User: Which surface of the target does this minibinder cover? The target is a glutaredoxin domain-containing protein from an unclassified Alteromonas.

Target sequence: MLHIYGYKGCHYCELAQEFLTAKGLPYKYYDIKSPQQKDKLDFIKDQGFTSVPQVYLDDKHIGGYNDLYSAVMLGSISK

Starting binder: MSEKDLEALKELAKELEKIKEEAKKLYKAGMSLEEIVKEMFSMATNIIDELRKKGKLSKLFVRRAMKALDEMIEEFLEEMKKLQ

Here is the predicted structure of the unmutated complex.
Amino acid sequence: MLHIYGYKGCHYCELAQEFLTAKGLPYKYYDIKSPQQKDKLDFIKDQGFTSVPQVYLDDKHIGGYNDLYSAVMLGSISK
Amino acid sequence: MSEKDLEALKELAKELEKIKEEAKKLYKAGMSLEEIVKEMFSMATNIIDELRKKGKLSKLFVRRAMKALDEMIEEFLEEMKKLQ
């Protein structure tokens, strides 16, 4: 399961979701600025990341949009 | 589509072609496709960000810019398959 950490108004967060939708890849999106997602914000801060989007495949950190893009285009992440 | 957006997309297309030509050189020099695609994507999105910062490309047309980027990456990968 792909997990995307981002926030509302994050341009590349929106583009990453559109990319995955176009590729037919299911994902979950977490708005780390939402009060209901405080644990998600704490998780990202504990990992030391200061930018969004941040992408995980299950427990594996993929990286940002560029890392996700490369992995999907080369077939390392597939349906 | 504004005249400004069209000029930005033309500028982007020229820069994407330069990125693809450099990517081919890196591949022939032995760099992995994974690293090359990440660099191509990063360079292209930096150009799109600069066009946005300069007011040359409106938010509405970023999707077209990203489509051009996707097409360039797909062309590159197809061309590299022929070299295998």

Reply: It covers a helical face that includes target Y12, L15 and E18 and the stretch from Y65 to L74. The 84-residue binder lays its second and third helices across it. All structures and binding changes here come from a model's predictions, not from measurements.

User: Take the best design so far as the parent sequence each time. Is the binder mutant F41→S worse at binding than the starting design?

Reply: No, it is predicted to be better, and it becomes the parent sequence. On helix 2, phenylalanine lies against target Y65, N66 and Y69. Serine still touches Y69 and hydrogen bonds to N66, while binder L69 now reaches target Y69. A small polar side chain may let the helices settle more comfortably here.

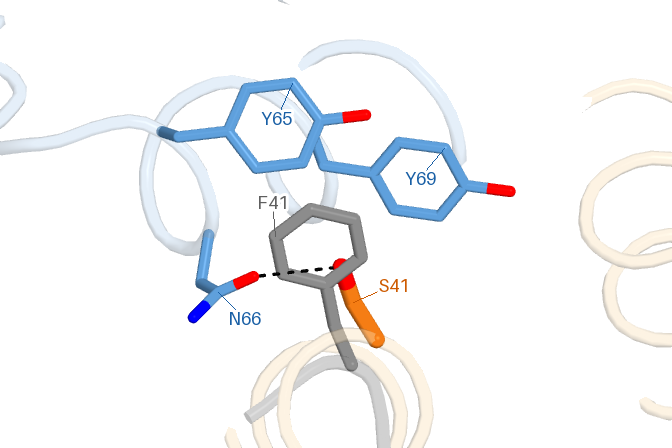
F41→S beside target Y65, N66 and Y69, with the old side chain gray, the new one orange and target residues blue. These views use one predicted model apiece and draw its polar contacts as dashes; only those that persist from model to model count as bonds in the text.

User: Would ordering D49→Y give me a better binder than I have now?

Reply: Yes, a better one is predicted, so the mutation is kept. This helix 2 position trades a hydrogen bond to target Y12 for contact with target H11, whose ring plausibly suits an aromatic neighbor. Binder T45 now hydrogen bonds to Y12, although binder R63 loses its salt bridge to target E18.

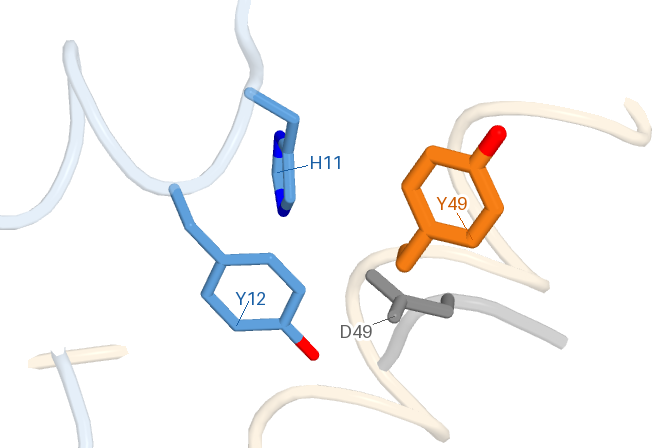
D49→Y with target H11 and Y12.

User: Imagine the parent sequence with only L69→E changed. How would its affinity compare?

Reply: Its predicted affinity is far lower, so leucine stays. Either side chain on helix 3 touches target Y69, but glutamate probably pays heavily for burying a charge against that ring. Binder T45 also loses its hydrogen bond to target Y12 and its contact with L15.

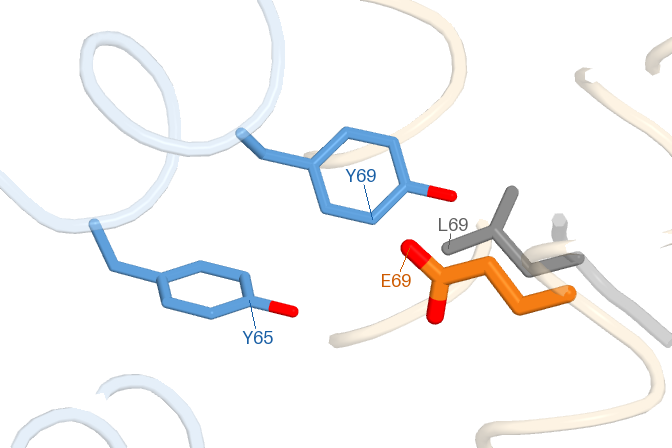
L69→E with target Y65 and Y69.

User: Which direction does binding move with D70→T?

Reply: Downward in the prediction, and the mutant is set aside. On helix 3, threonine preserves aspartate's hydrogen bond to target Y69 and its contact with M73, but not its salt bridge to K23. It seems to gain too little in exchange.

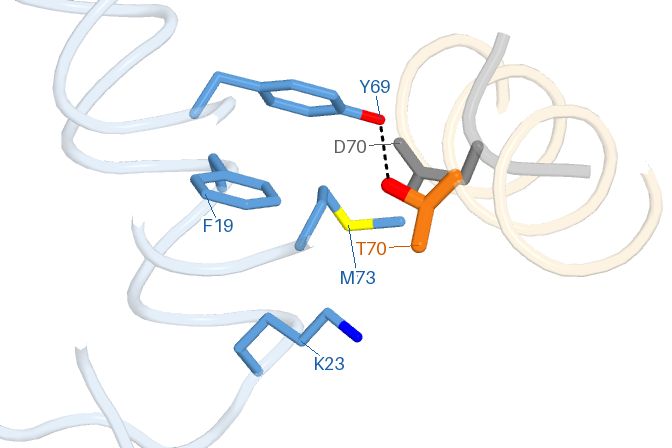
D70→T with target F19, K23, Y69 and M73.

User: Is D70→I together with I73→T predicted to strengthen or weaken binding?

Reply: It is predicted to strengthen it, and both mutations carry forward. Binder I70 gives up aspartate's polar bonds and rests against target F19, K23 and M73. One turn along, binder T73 keeps isoleucine's contacts with target Y69 and M73 and takes over hydrogen bonding to Y69. The two may be complementary, but neither can be credited alone.

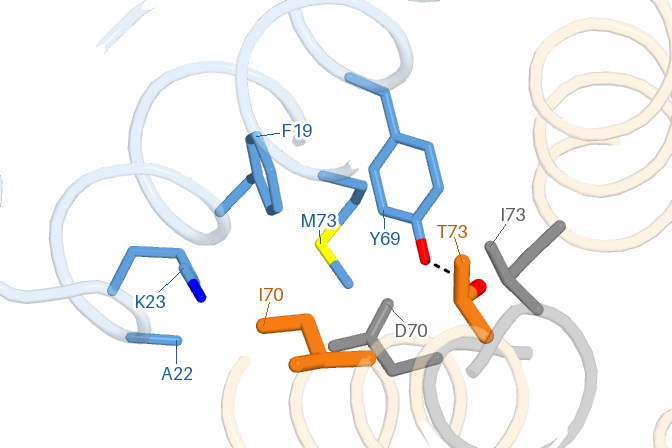
D70→I and I73→T with target F19, A22, K23, Y69 and M73.

User: Does the E74→L mutant bind worse than the parent sequence?

Reply: No, it is predicted to be equivalent, and the parent sequence stands. This helix 3 position loses its salt bridge to target K23 while still touching M73, which suggests the bridge adds little.

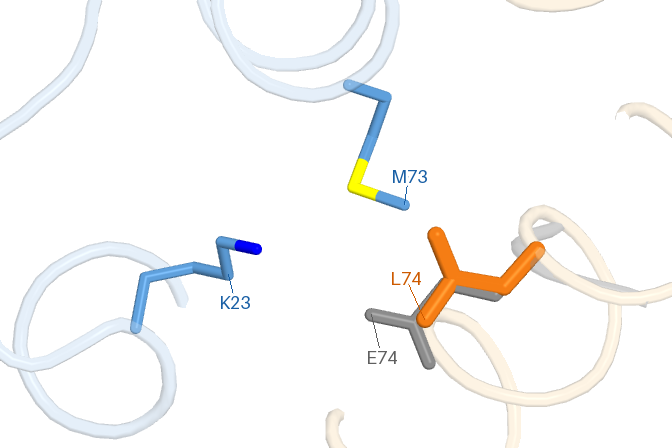
E74→L with target K23 and M73.

User: Would I get a better binder by ordering T45→V with V62→S?

Reply: Yes, the pair is expected to bind better, and both are adopted. On helix 2, V45 keeps threonine's contacts with target Y12, L15 and Y65 and adds a backbone hydrogen bond to H11. Binder I48 and R52 also engage H11, and binder S41 hydrogen bonds to target Y65. On helix 3, S62 lets go of target E18. Helix 2 appears better seated, though either mutation could be responsible.

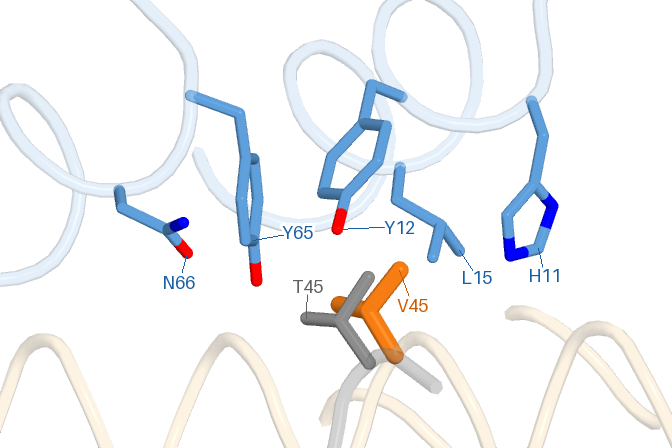
T45→V with target H11, Y12, L15, Y65 and N66.

User: Suppose the only difference from the parent sequence is L60→K. What happens to affinity?

Reply: The computed affinity is lower, so L60 remains. Neither residue at this helix 3 position makes lasting contact with the target, yet binder V45, I48 and R52 lose interactions with target H11. Leucine may help hold the binder's own helices in place.

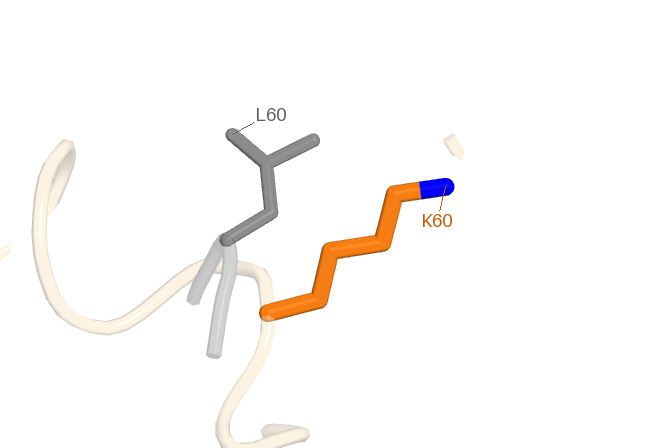
L60→K, with no target residue near enough to draw.

User: Which way does binding go with Y49→D plus R63→S?

Reply: Predicted binding goes down, and neither is kept. Binder D49 still touches target H11 and even hydrogen bonds to it, but S63 on helix 3 only grazes target E18, where arginine forms a salt bridge. Binder R52 also loses its bridge to target E14. Making the binder more negative beside these glutamates is a plausible cause.

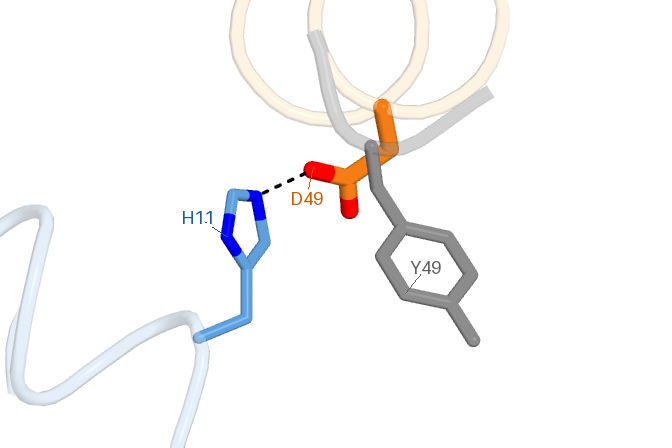
Y49→D with target H11.

User: Should L33→E strengthen or weaken binding?

Reply: Neither; predicted binding stays about the same, as does the parent sequence. Leucine and glutamate alike only brush target L74 from helix 2. Binder E34 loses its backbone hydrogen bond to target S70 at no apparent cost.

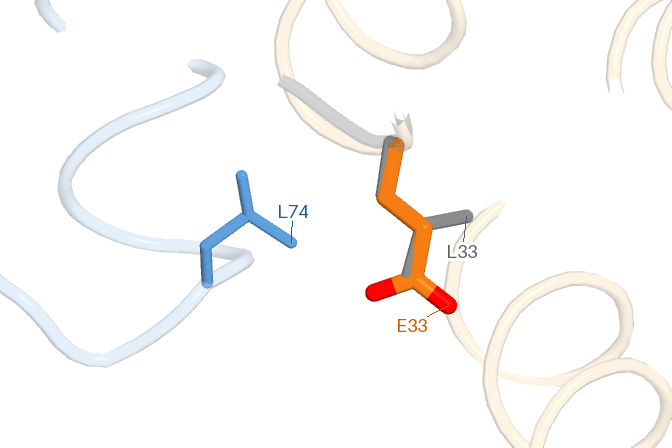
L33→E with target L74.

User: Is E34→D worse for binding than the parent sequence?

Reply: No, it is modelled as equivalent, and E34 stays. The shorter aspartate on helix 2 keeps the backbone hydrogen bond to target S70 and adds further hydrogen bonding there, but no longer reaches target L74. The gain and loss may cancel.

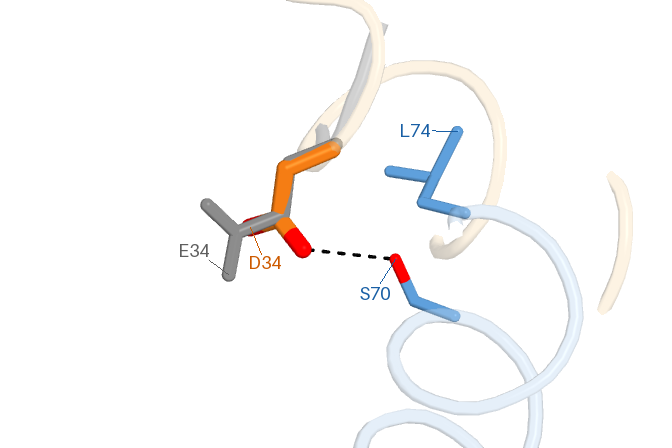
E34→D with target S70 and L74.

User: Would ordering L6→K with E35→K improve on my current binder?

Reply: No, the prediction is an equivalent binder, so neither carries forward. Position 6 on helix 1 and position 35 on helix 2 have no stable contact with the target before or after, which probably explains the tolerance.

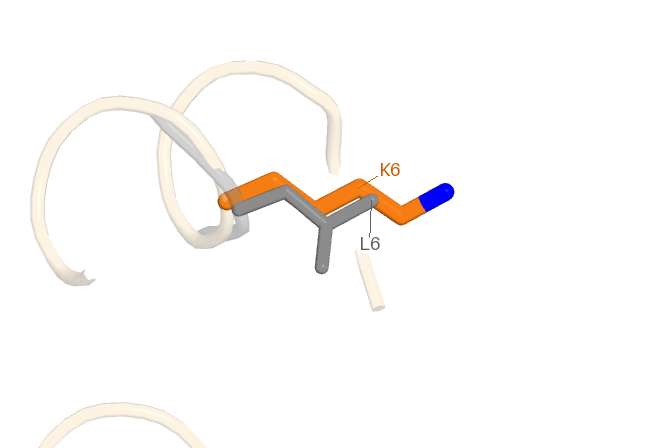
L6→K, with no target residue close enough to show.

User: Picture a mutant carrying both L33→E and E71→D. How would its affinity compare?

Reply: Expected affinity is comparable, leaving the parent sequence unchanged. Binder position 33 still just skims target L74, and position 71 on helix 3 stays off the target. Binder S62 gains contact with target E18 while binder S41 loses its hydrogen bond to target Y65, with little net effect.

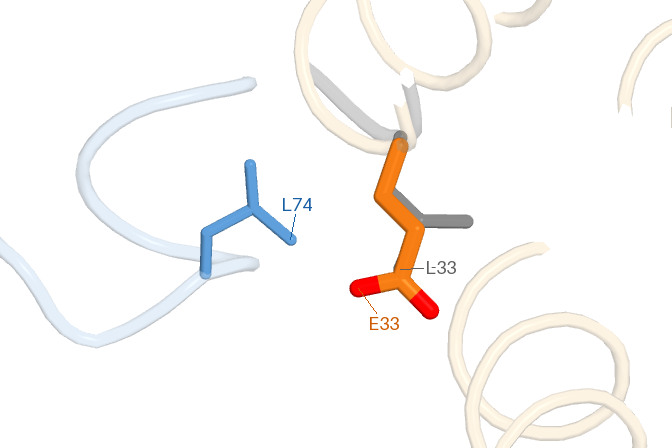
L33→E beside target L74.

User: Where does binding move with K59→H?

Reply: Nowhere; the prediction stays flat, and K59 is retained. Lysine on helix 3 has only a glancing contact with target E18, so there is probably little to lose when histidine fails to reach it.

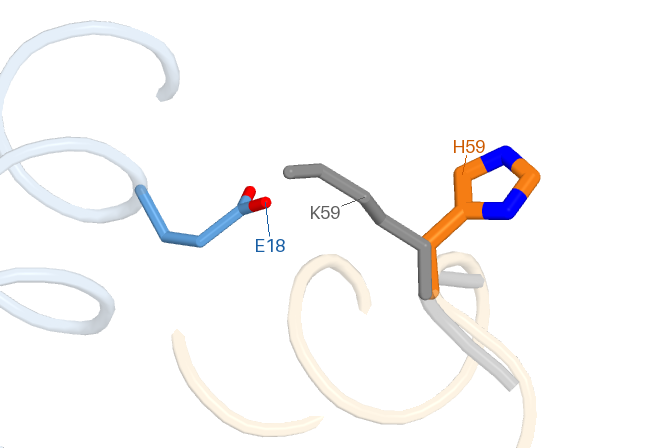
K59→H with target E18.

User: Is V45→W with E74→I predicted to strengthen or weaken binding?

Reply: It is predicted to weaken it, so the pair is dropped. Tryptophan touches target L15 and hydrogen bonds to Y65, but loses valine's interactions with H11 and Y12. Binder I74 exchanges the salt bridge to target K23 for contact with M73. Since E74→L loses that bridge harmlessly, tryptophan's bulk is the likelier cause, though it is not tested alone.

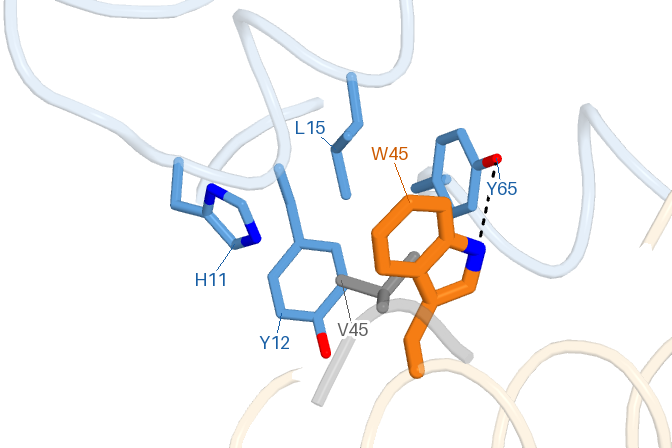
V45→W with target H11, Y12, L15 and Y65.

User: Is the A65→G mutant a worse binder than the parent sequence?

Reply: Yes, it is predicted to be worse, and alanine stays. Neither residue holds a target contact, but binder V45, I48 and R52 lose interactions with target H11. Glycine favors helices less than alanine does, so it may loosen helix 3 and disturb neighboring helix 2.

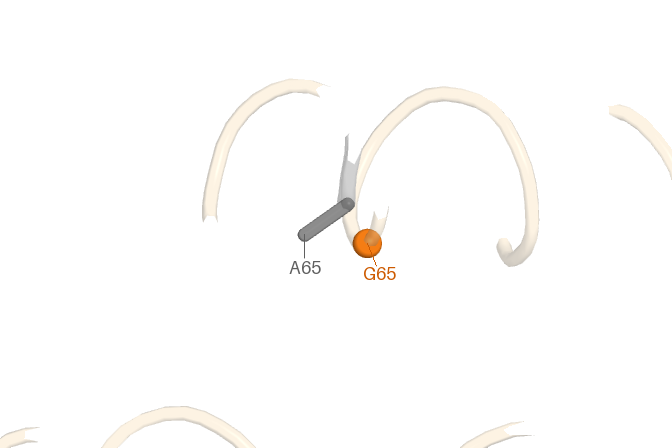
A65→G, with no target residue within drawing range.

User: Would S62→W with L77→I be a better binder to order?

Reply: No, a worse one is predicted, so the parent sequence holds. Both helix 3 positions gain contacts: W62 reaches target L15, where serine touches nothing steadily, and I77 adds target M73 to L74. However, helix 2 loses interactions with target Y65 and H11. The large ring may displace it, but the mutations' effects cannot be separated.

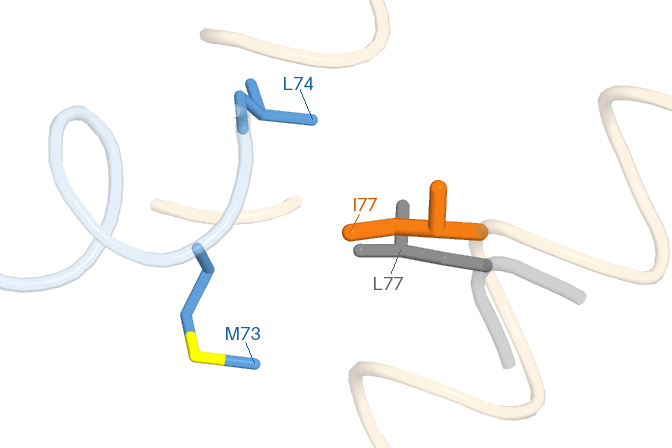
L77→I with target M73 and L74.

User: Imagine changing just Y49→D and R52→I. How does affinity compare with the parent sequence?

Reply: Modelled affinity is lower, and neither is adopted. Binder D49 touches and hydrogen bonds to target H11, but I52 on helix 2 loses arginine's hydrogen bond to H11 and its salt bridge to target E14. Binder I48 also leaves H11. Aspartate's new bond apparently cannot make up for these losses.

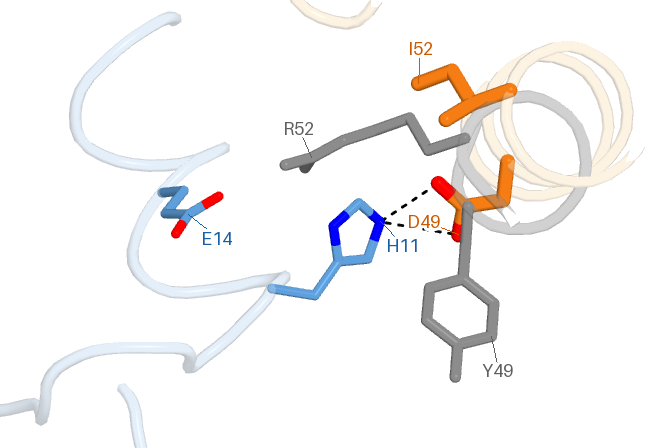
Y49→D and R52→I with target H11 and E14.

User: In which direction do M66→F and I70→L together move binding?

Reply: Steeply downward in the prediction, so both are discarded. On helix 3, methionine spans target L15, E18, F19 and Y65, whereas phenylalanine loses L15 and E18 and picks up Y69. Binder L70 keeps target F19 but trades K23 and M73 for Y69. All these side chains are hydrophobic, so the problem is probably shape, at either position or both.

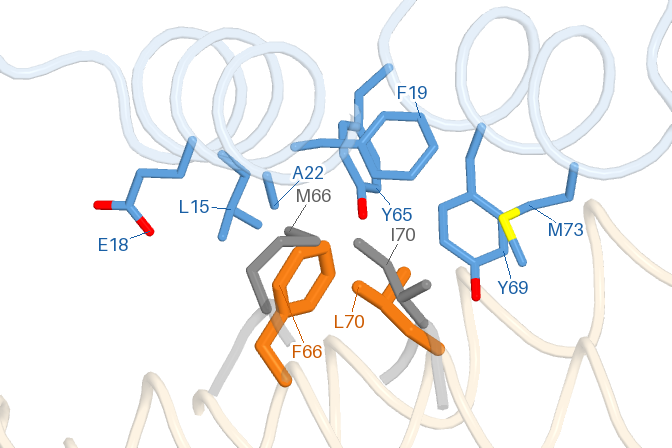
M66→F and I70→L with target L15, E18, F19, A22, Y65, Y69 and M73.

User: Which design is best overall?

Reply: The one carrying F41→S, T45→V, D49→Y, V62→S, D70→I and I73→T. It is predicted to bind far better than the start, with a confidently modelled interface.

Final binder: MSEKDLEALKELAKELEKIKEEAKKLYKAGMSLEEIVKEMSSMAVNIIYELRKKGKLSKLFSRRAMKALIEMTEEFLEEMKKLQ

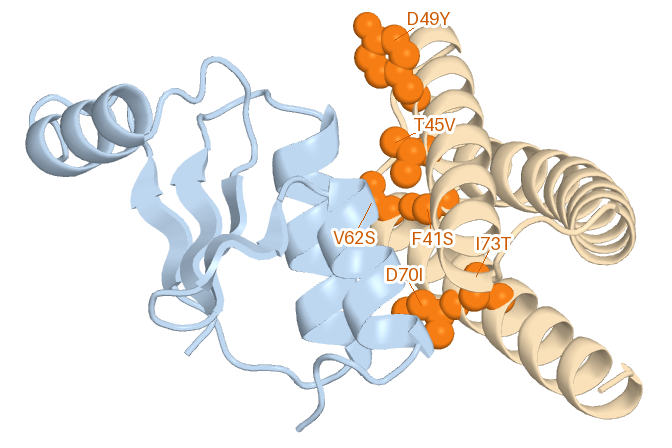
The whole final complex, with the target pale blue, the binder pale orange and side chains that differ from the start as orange spheres.

User: What does this target want from a binder?

Reply: Along binder helix 2, the predictions favor a small polar residue at 41 to hydrogen bond with target Y65 and N66, and a compact one at 45 against target Y12, L15 and Y65. Binder I48, an aromatic at 49 and R52 gather around target H11, while binder R52 and R63 pair with target E14 and E18.

Along helix 3, they favor flexible methionine at 66, leucine at 69 against target Y69, and isoleucine at 70 near target F19, with threonine at 73 supplying a hydrogen bond to target Y69. Several of these preferences rest on paired mutations. Binder positions 6, 33, 34, 35, 59 and 71 tolerate the substitutions tried, as 74 does leucine.

The predictions argue against a negative charge at binder 69, and against lysine at 60 or glycine at 65, even though those two lie outside the interface. They also disfavor the combinations that put large rings at 45, 62 or 66, or that restore aspartate at 49 while removing an arginine facing the target's glutamates.